The starting design is a 116-residue nanobody, modelled against a coil-containing protein from a Pseudomonadota bacterium. The target sequence may represent just one domain of that protein.

Target: MKYLKIDKCEAFNRRVSELAQARSMEPPREQNTLDLLEVMVNGMPQGGFDPATMKKRLRLMDVIEQARTNGMADQVGFEDADFEELKACAKSAKWVMLSADIVALTDEIEAGGSGS

Starting design: EVQLVESGGGLVQAGGSLGLSCSASGLIFSDNDMGWYRQAPGKQREFVARISPSGSTKYADTVKGRFTISRDNAKNTVYLQMNSLKPEDTAVYYCSSVGRFFFEYWGQGTLVTVSS

Here is the predicted structure of the unmutated complex.
Amino acid sequence: MKYLKIDKCEAFNRRVSELAQARSMEPPREQNTLDLLEVMVNGMPQGGFDPATMKKRLRLMDVIEQARTNGMADQVGFEDADFEELKACAKSAKWVMLSADIVALTDEIEAGGSGS
Amino acid sequence: EVQLVESGGGLVQAGGSLGLSCSASGLIFSDNDMGWYRQAPGKQREFVARISPSGSTKYADTVKGRFTISRDNAKNTVYLQMNSLKPEDTAVYYCSSVGRFFFEYWGQGTLVTVSS
Repeated sequence: MKYLKIDKCEAFNRRVSELAQARSMEPPREQNTLDLLEVMVNGMPQGGFDPATMKKRLRLMDVIEQARTNGMADQVGFEDADFEELKACAKSAKWVMLSADIVALTDEIEAGGSGS
Repeated sequence: EVQLVESGGGLVQAGGSLGLSCSASGLIFSDNDMGWYRQAPGKQREFVARISPSGSTKYADTVKGRFTISRDNAKNTVYLQMNSLKPEDTAVYYCSSVGRFFFEYWGQGTLVTVSS
């Protein structure tokens, strides 16, 4: 099992609020680590999703949603094989904004999270 | 994947009315800022109207008082009611979406022709 801490992503949310204000848009609801992971997992691989990758991504989404349903969780755990797919998601993810929280989460994933 | 599909375009006489709709899939519609843009031949795409997740609206000055944007979150659909149409409203109308991560998506467009 590999674990990632669930943080409030304050720098990310501050940046999103700035972009919304600059566009006279209503700021979106606050995002946390699980929301950023969702973006990484839903990133389209070059050439699209094959069924094997789709199965791996759907398992990752199940783990994220289970952690979201557990409102008391301060971390999310992945089986080791699933965490390897998450590393691939983080490496290939594309973002439209700069954020220290995105970099920090990407670095935590690359480092292998917290082992158990 | 995200799809935005416009419908309702067609030929209408000046002074007439036309309603456009845009069906969205592959996104959490209730979290998205939805909008309409238009592009006349030989011109740049221009903003027409936008509606936030909470229902707050914004209009281009050229359409204020004539056009009304609305949304139905249960149907994942955004609407543009166009009244008092003028020949200069002739354009391809595009549906747009901006989500909580500021990814932007566009429809294929629907042609509106206003005859004098």

All the structures and binding effects described here come from computation, and none has been measured. Residues are numbered sequentially along each chain, without an antibody numbering scheme.

The nanobody's CDR3 lays a run of phenylalanines across a largely hydrophobic surface. F101 meets target F12, Q31, D35 and V39; F102 covers target V16, L19, A20, R23, M25 and M97; and F103 rests on target V39 and V96. Salt bridges flank this run, from binder R100 to target D35 and E38 and from binder E104 to target R23.

Alongside lies a target loop running from S24 to R29. Binder D33, R50 and V98 gather around its M25, while binder S52 and S54 hydrogen-bond to its E26. Each candidate below is made from the working design, the best so far, and compared with it. The starting design is the first to hold that role.

## Candidate 1: D33Y

D33Y replaces a CDR1 aspartate that lies against target M25 with a large aromatic residue. The mutation is predicted to weaken binding and is set aside. The model cannot place the candidate reliably, so it offers no new contacts to inspect. A ring should suit methionine, but it may fit poorly among the present neighbours, binder R50 and S52.

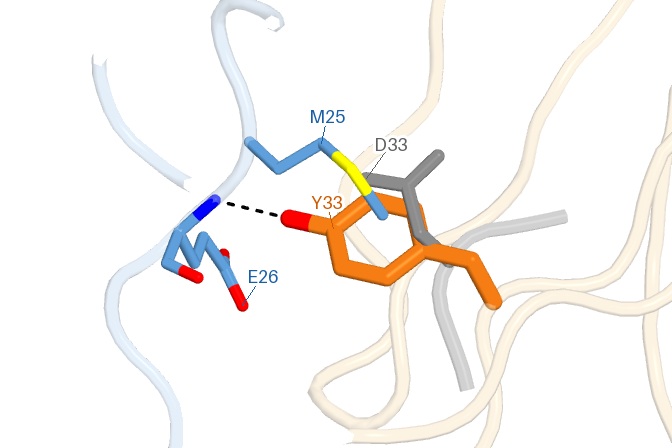
D33Y near target M25 and E26, with the old side chain in gray, the new one in orange and target residues in blue. These views use one predicted model apiece and draw its polar contacts as dashes; the text follows the consensus of the predictions, so the two can differ.

## Candidate 2: S52A, R100Q and F103Y

Binder S52 hydrogen-bonds to target E26, R100 pairs with target D35 and E38, and F103 touches target V39 and V96. With alanine, glutamine and tyrosine in their places, the nanobody is far less likely to bind, by the model, and finds no convincing position. It loses a hydrogen-bond donor and a positive charge while gaining a hydroxyl beside valines. Any of these could contribute.

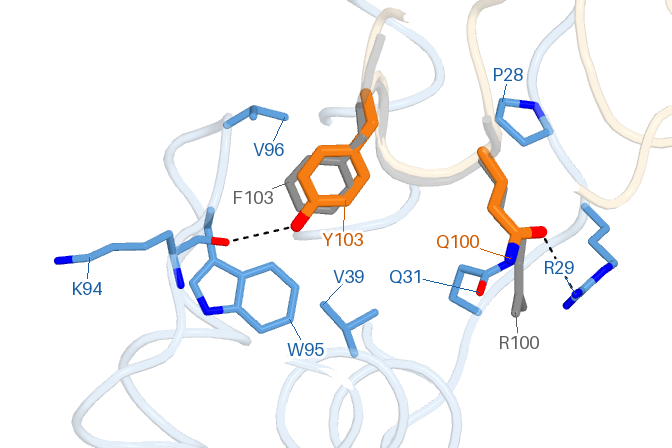
R100Q and F103Y with target P28, R29, Q31, V39 and V96.

## Candidate 3: R50F and F102L

R50F alters a CDR2 arginine that touches target M25 and hydrogen-bonds to the backbone of target R23. F102L shrinks the ring lying over target V16, L19 and A20. Together they are predicted to weaken binding sharply, and the complex becomes uncertain. Phenylalanine cannot make the arginine's hydrogen bond, and leucine may cover the helix less fully, but the two effects cannot be separated.

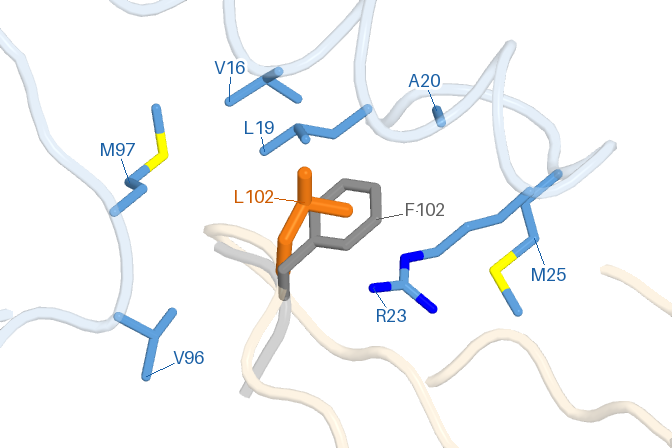
F102L with target V16, L19, A20, R23, M25 and M97.

## Candidate 4: D33Y and R50Y

Tyrosines now replace both charged binder residues beside target M25, including the arginine that bonds to the target R23 backbone. Predicted binding is essentially unchanged, so the starting design stays.

Both rings contact M25. Y33 also touches target E26 and hydrogen-bonds to its backbone, while Y50 bonds to the backbones of target S24 and E26. These gains may be offset by losses: the R23 bond, binder S54's backbone bond to E26, and binder F102's contact with target M97.

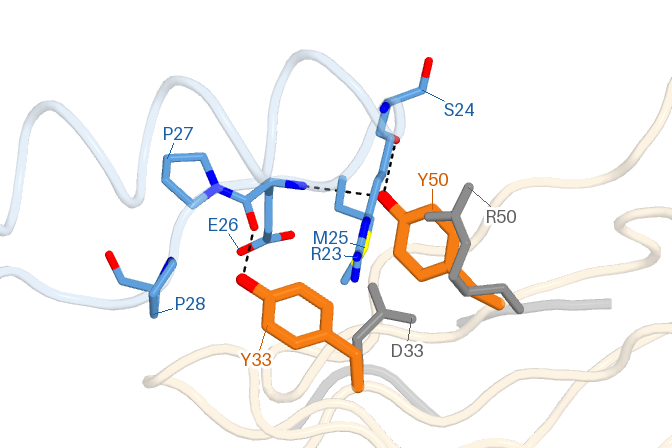
R50Y and D33Y along the target segment from R23 to P28.

## Candidate 5: R50Y

Here binder R50, with its M25 contact and its bond to the target R23 backbone, becomes tyrosine while D33 stays. By the model, this candidate is much less likely to bind, and its placement is unreliable.

Each tyrosine is therefore unfavorable alone, although the pair is tolerated. One possible explanation is that binder D33 and R50 balance each other's charge, so replacing only one leaves the other unpartnered at the interface.

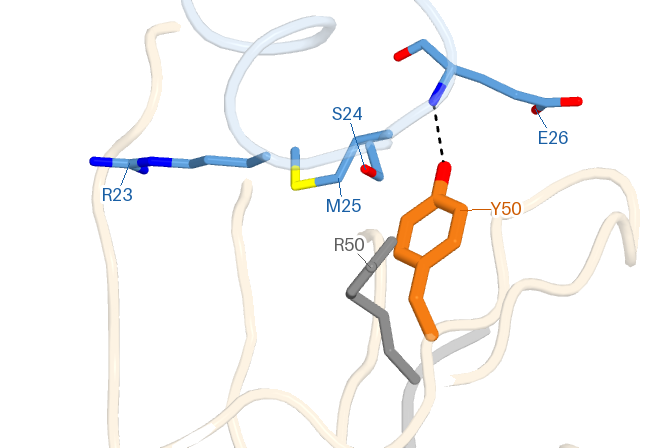
R50Y beside target R23, S24, M25 and E26.

## Candidate 6: V98I

V98I adds one carbon to a CDR3 side chain touching target M25. The model sees no appreciable change in binding, and valine is retained. Isoleucine meets the same methionine and finds no new partner, suggesting that the extra bulk fits but has little to do.

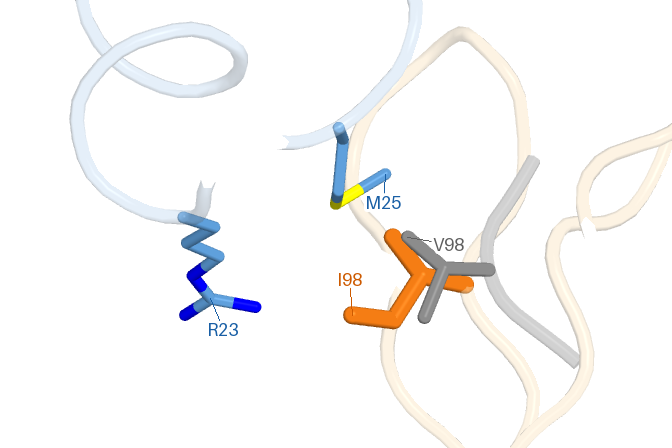
V98I near target R23 and M25.

## Candidate 7: S54I, F102I and F103Y

Binder S54 hydrogen-bonds to target E26 through both side chain and backbone, F102 spans the target helix around L19, and F103 contacts target V39 and V96. Changing them to isoleucine, isoleucine and tyrosine is predicted to weaken binding greatly. No dependable complex emerges. Lost hydrogen bonding and poorer hydrophobic fit are both plausible, and no single mutation can be blamed.

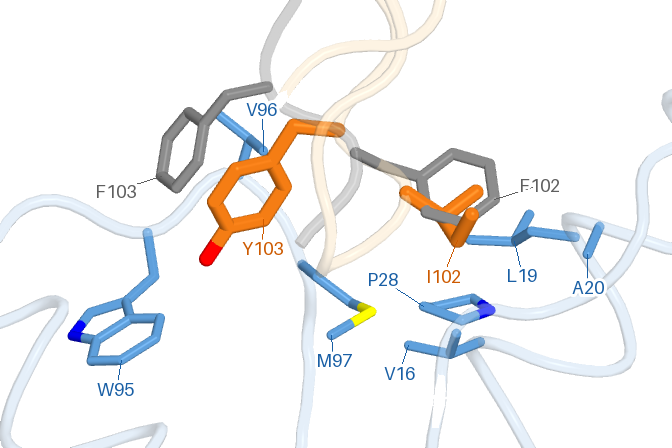
F102I and F103Y with target V16, L19, A20, W95, V96 and M97.

## Candidate 8: S54D

S54D changes only the CDR2 serine that hydrogen-bonds to target E26. The result is far less likely to bind, by the model, which cannot settle on an arrangement for it. Serine can donate a hydrogen bond to glutamate, whereas aspartate brings a second negative charge. Repulsion probably replaces an attraction.

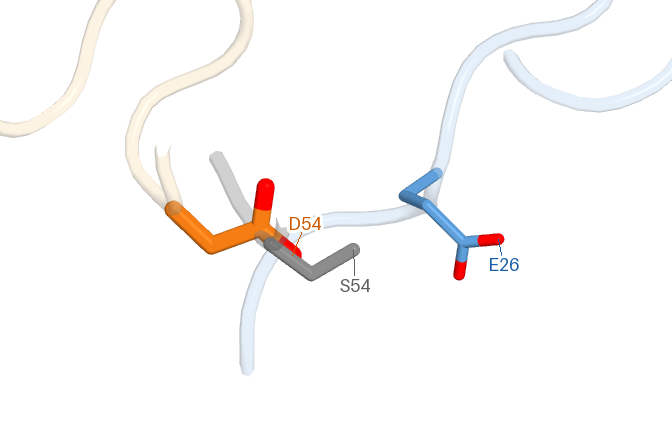
S54D next to target E26.

## Candidate 9: D31E

Binder D31, in CDR1, has no lasting contact with the target, and D31E lengthens it while keeping its charge. Predicted binding stays about level, and the mutation is not adopted. E31 does form a salt bridge with target R29. Such pairs may contribute little at the edge of an interface, where water competes for both charges.

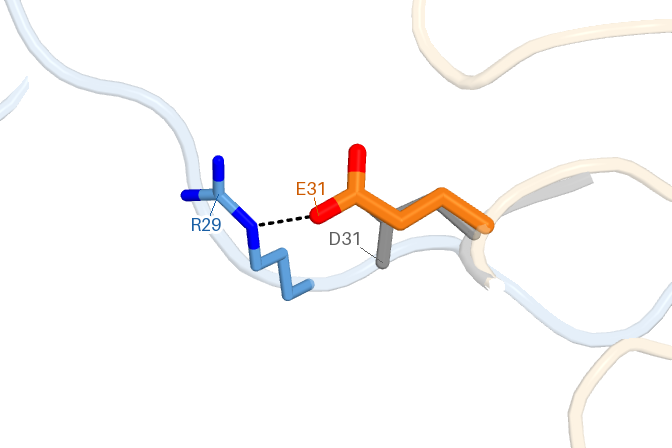
D31E near target R29.

## Candidate 10: K58T, F101I and F103W

Binder K58 only grazes target S24, whereas F101 lies among target F12, Q31, D35 and V39, and F103 sits against target V39 and V96. Substituting threonine, isoleucine and tryptophan is predicted to weaken binding severely, leaving no trustworthy structure. Shrinking one ring position while enlarging another may spoil the fit around V39, although K58T could also play a part.

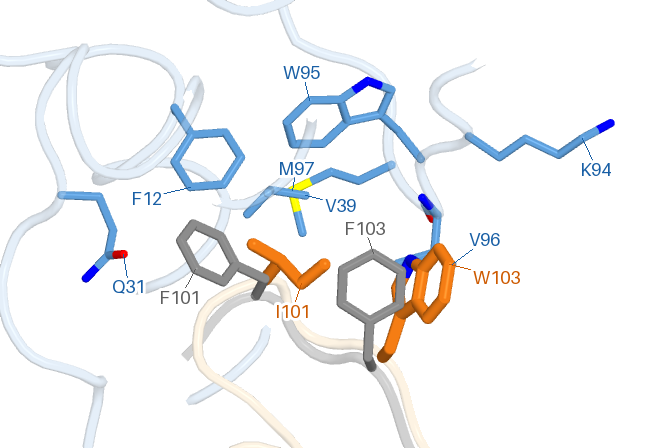
F101I and F103W with target F12, Q31, V39, W95 and V96.

## Candidate 11: D33Y, R50Y and S52G

Tyrosines again replace binder D33 and R50 beside target M25, and S52G removes a side chain that touches and hydrogen-bonds to target E26. This combination is predicted to strengthen binding and becomes the working design.

Both rings meet M25, with Y33 bonding to the target E26 backbone and Y50 to the target S24 backbone. G52 hardly reaches E26, but binder P53 now rests against it and binder S56 hydrogen-bonds to it. Binder V98 and F102 lose contact with M25, and R100 with target P28.

Only S52G distinguishes this from candidate 4, so the glycine makes the difference when both tyrosines are present. It may give the rings room or let CDR2 settle differently around E26.

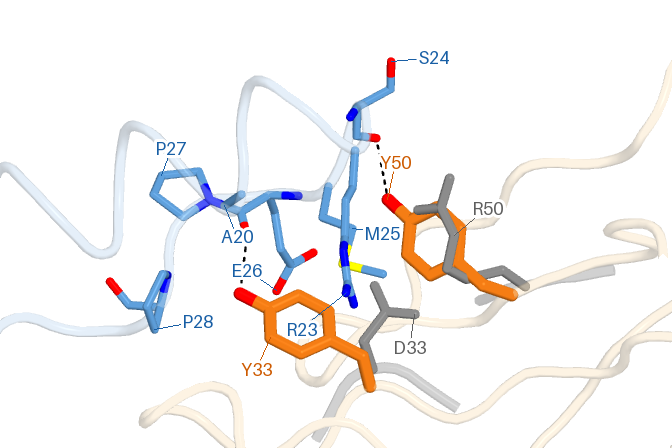
D33Y and R50Y with target A20 and the segment from R23 to P28.

## Candidate 12: P53N

P53N exchanges the CDR2 proline that now lies against target E26 for a flexible, polar residue. The model rates this candidate much less likely to bind and gives it no clear position. Proline restricts the backbone, which may matter particularly next to G52. Without it, the loop may no longer hold the shape that fits E26.

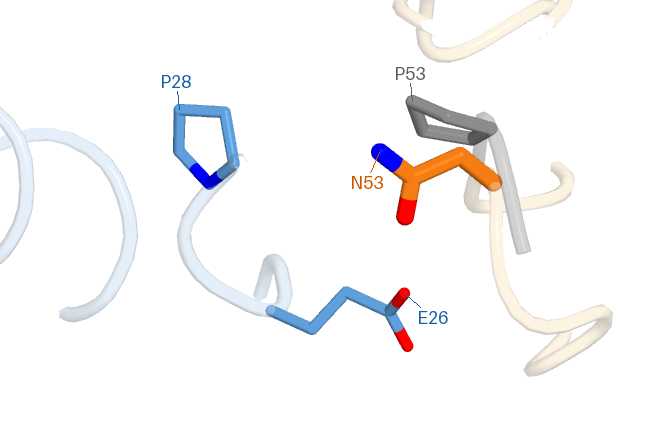
P53N near target E26 and P28.

## Candidate 13: Y33D

Y33D restores the original aspartate in place of a tyrosine that contacts target M25 and E26 and bonds to the E26 backbone. A large weakening of binding is predicted, with no reliable complex. The ring's contacts are presumably lost, and an acid returns near E26 with no R50 to balance it. As in candidate 5, D33 combines poorly with Y50.

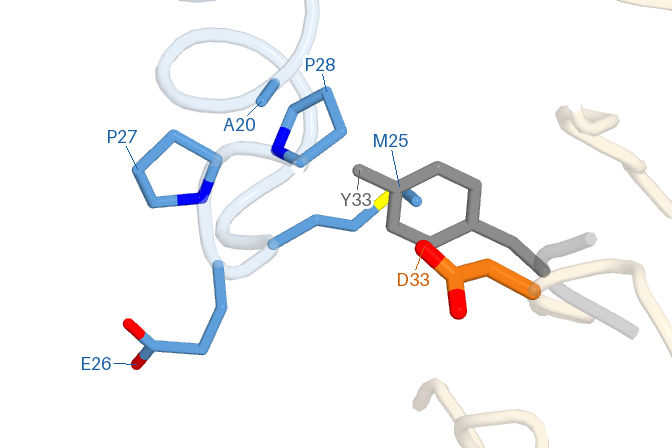
Y33D with target A20, M25, E26, P27 and P28.

## Candidate 14: R100H

Binder R100 forms salt bridges with target D35 and E38 and hydrogen-bonds to target Q31, while lying against the similarly charged target R29. Histidine here makes the nanobody far less likely to bind, by the model, and the arrangement becomes uncertain. Being shorter and mostly uncharged, it probably cannot sustain the salt bridges, which appear to outweigh any repulsion from R29.

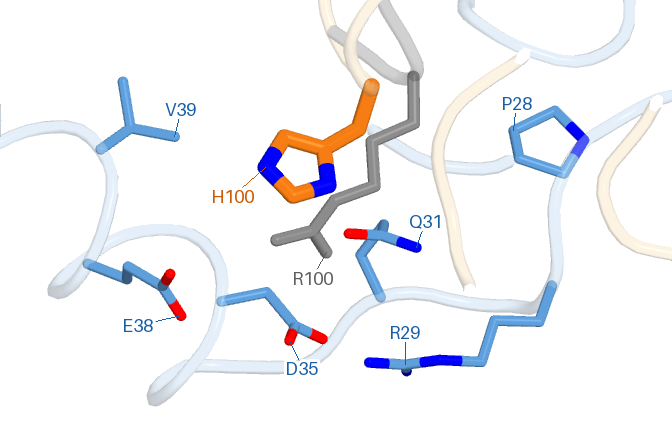
R100H with target R29, Q31, D35, E38 and V39.

## Candidate 15: G99N

G99N adds a side chain at a CDR3 position that makes no persistent target contact. It is predicted to strengthen binding and joins the working design. N99 makes no persistent contact either, but the backbone of neighbouring R100 gains a hydrogen bond to target Q31. The benefit may be indirect, with the less flexible asparagine steadying the loop in a useful shape.

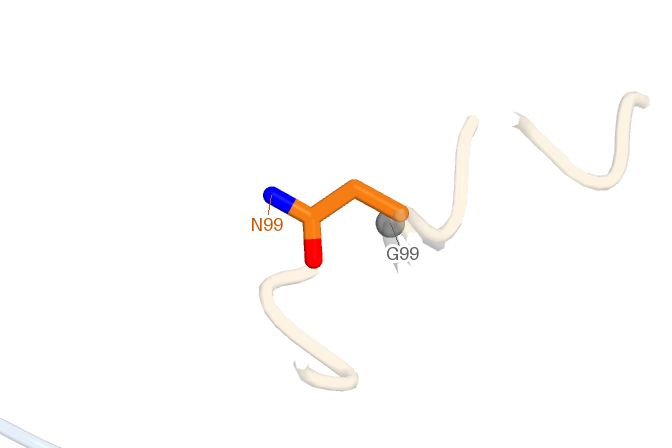
G99N, with no target residue close enough to be drawn.

## Candidate 16: F101N

F101N puts a small amide in place of the binder ring that meets target F12, Q31, D35 and V39. Binding is predicted to weaken markedly. N101 only brushes target F12, Q31, V39, V96 and M97, and binder F103 loses its contact with V39. The ring at 101 seems both to fill a largely hydrophobic space and to support the fit of F103.

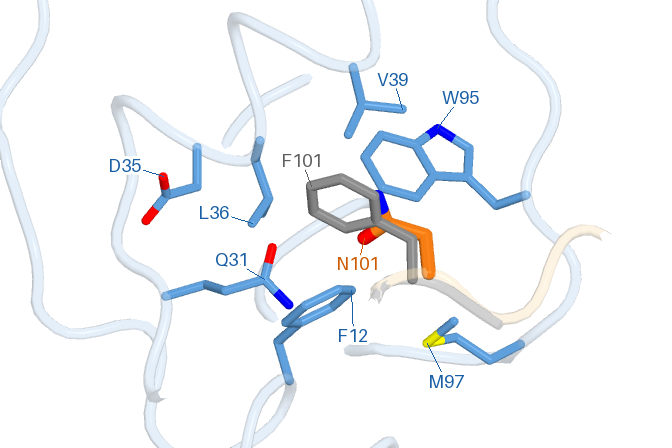
F101N with target F12, Q31, D35, V39, W95 and M97.

## Candidate 17: I28V and D31E

Both mutations lie in CDR1. Binder I28 makes slight contact with target E38, and D31, in the current working design, already forms a salt bridge with target R29. With valine and glutamate, the candidate is more likely to bind, by the model, and both are carried forward.

V28 has no regular target contact, E31 keeps the salt bridge, and binder K58 gains a hydrogen bond to target S24. These contacts do not clearly explain the gain. D31E was neutral in a different background, so neither mutation can take the credit alone.

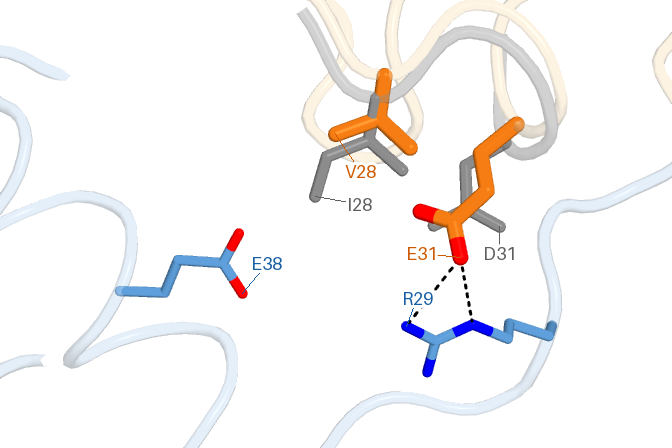
D31E and I28V with target R29 and E38.

## Candidate 18: P53Y, R100S and F102G

Binder P53 touches target E26, R100 bonds to target Q31, D35 and E38, and F102 covers target V16, L19, A20 and M25. Replacing them with tyrosine, serine and glycine is predicted to weaken binding drastically, and no credible complex results. A backbone restraint, a charge and a hydrophobic ring vanish together, so their separate costs are unknown.

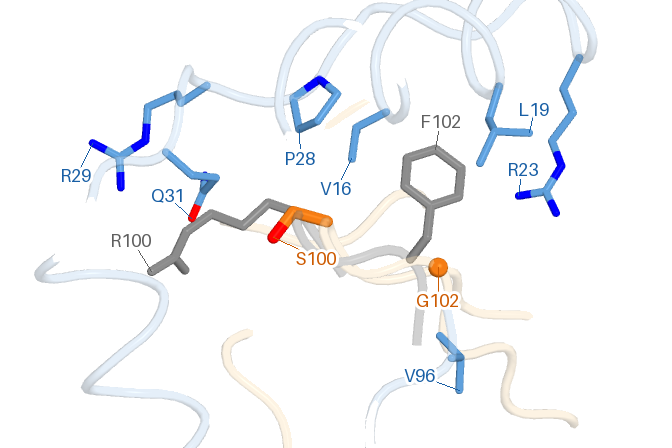
R100S and F102G with target V16, L19, R23, R29 and Q31.

## Candidate 19: Y33E and R100L

Y33E removes the binder ring against target M25 and E26, and R100L removes the charge paired with target D35 and E38. By the model, the candidate is much less likely to bind and cannot be positioned with confidence. Glutamate may repel E26, and leucine cannot form salt bridges. Both explanations agree with candidates 13 and 14, though neither is isolated here.

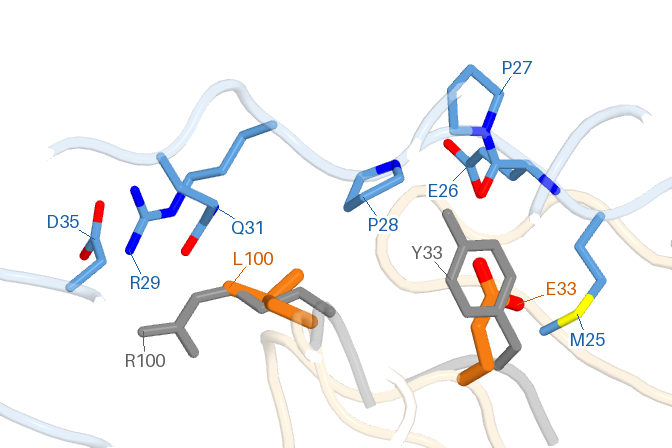
R100L and Y33E with target M25, E26, R29, Q31 and D35.

## What the target asks of a binder

The best design overall is candidate 17, carrying I28V, D31E, D33Y, R50Y, S52G and G99N. It is predicted to bind far more strongly than the starting design, although confidence in its modelled interface is only moderate.

Final design: EVQLVESGGGLVQAGGSLGLSCSASGLVFSENYMGWYRQAPGKQREFVAYIGPSGSTKYADTVKGRFTISRDNAKNTVYLQMNSLKPEDTAVYYCSSVNRFFFEYWGQGTLVTVSS

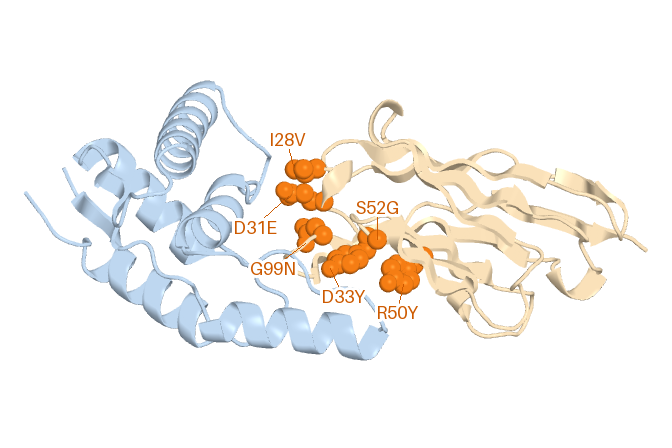
The whole final complex, with the target in pale blue, the binder in pale orange and side chains that differ from the start as orange spheres.

The predictions favor large hydrophobic side chains in CDR3: F101 against target F12 and V39, F102 over target V16, L19 and A20, and F103 against target V39, W95 and V96. The evidence is most direct for F101, since the other two were changed only alongside further mutations. Next to them, position 100 appears to need a long, positive side chain for target D35 and E38, and asparagine is preferred to glycine at 99.

Around target M25 and E26, the model prefers tyrosines at binder positions 33 and 50 together, with glycine at 52, proline at 53 and a hydrogen-bonding serine at 54. At the edges, binder E31 and E104 pair with target R29 and R23, and binder K58 bonds to target S24, though the value of each is less certain.

The predictions argue against acids at 54, or at 33 once R50 is gone, and against introducing either tyrosine without the other. They also disfavor giving up the proline at 53, the arginine at 100 or the bulky hydrophobic side chain at 101.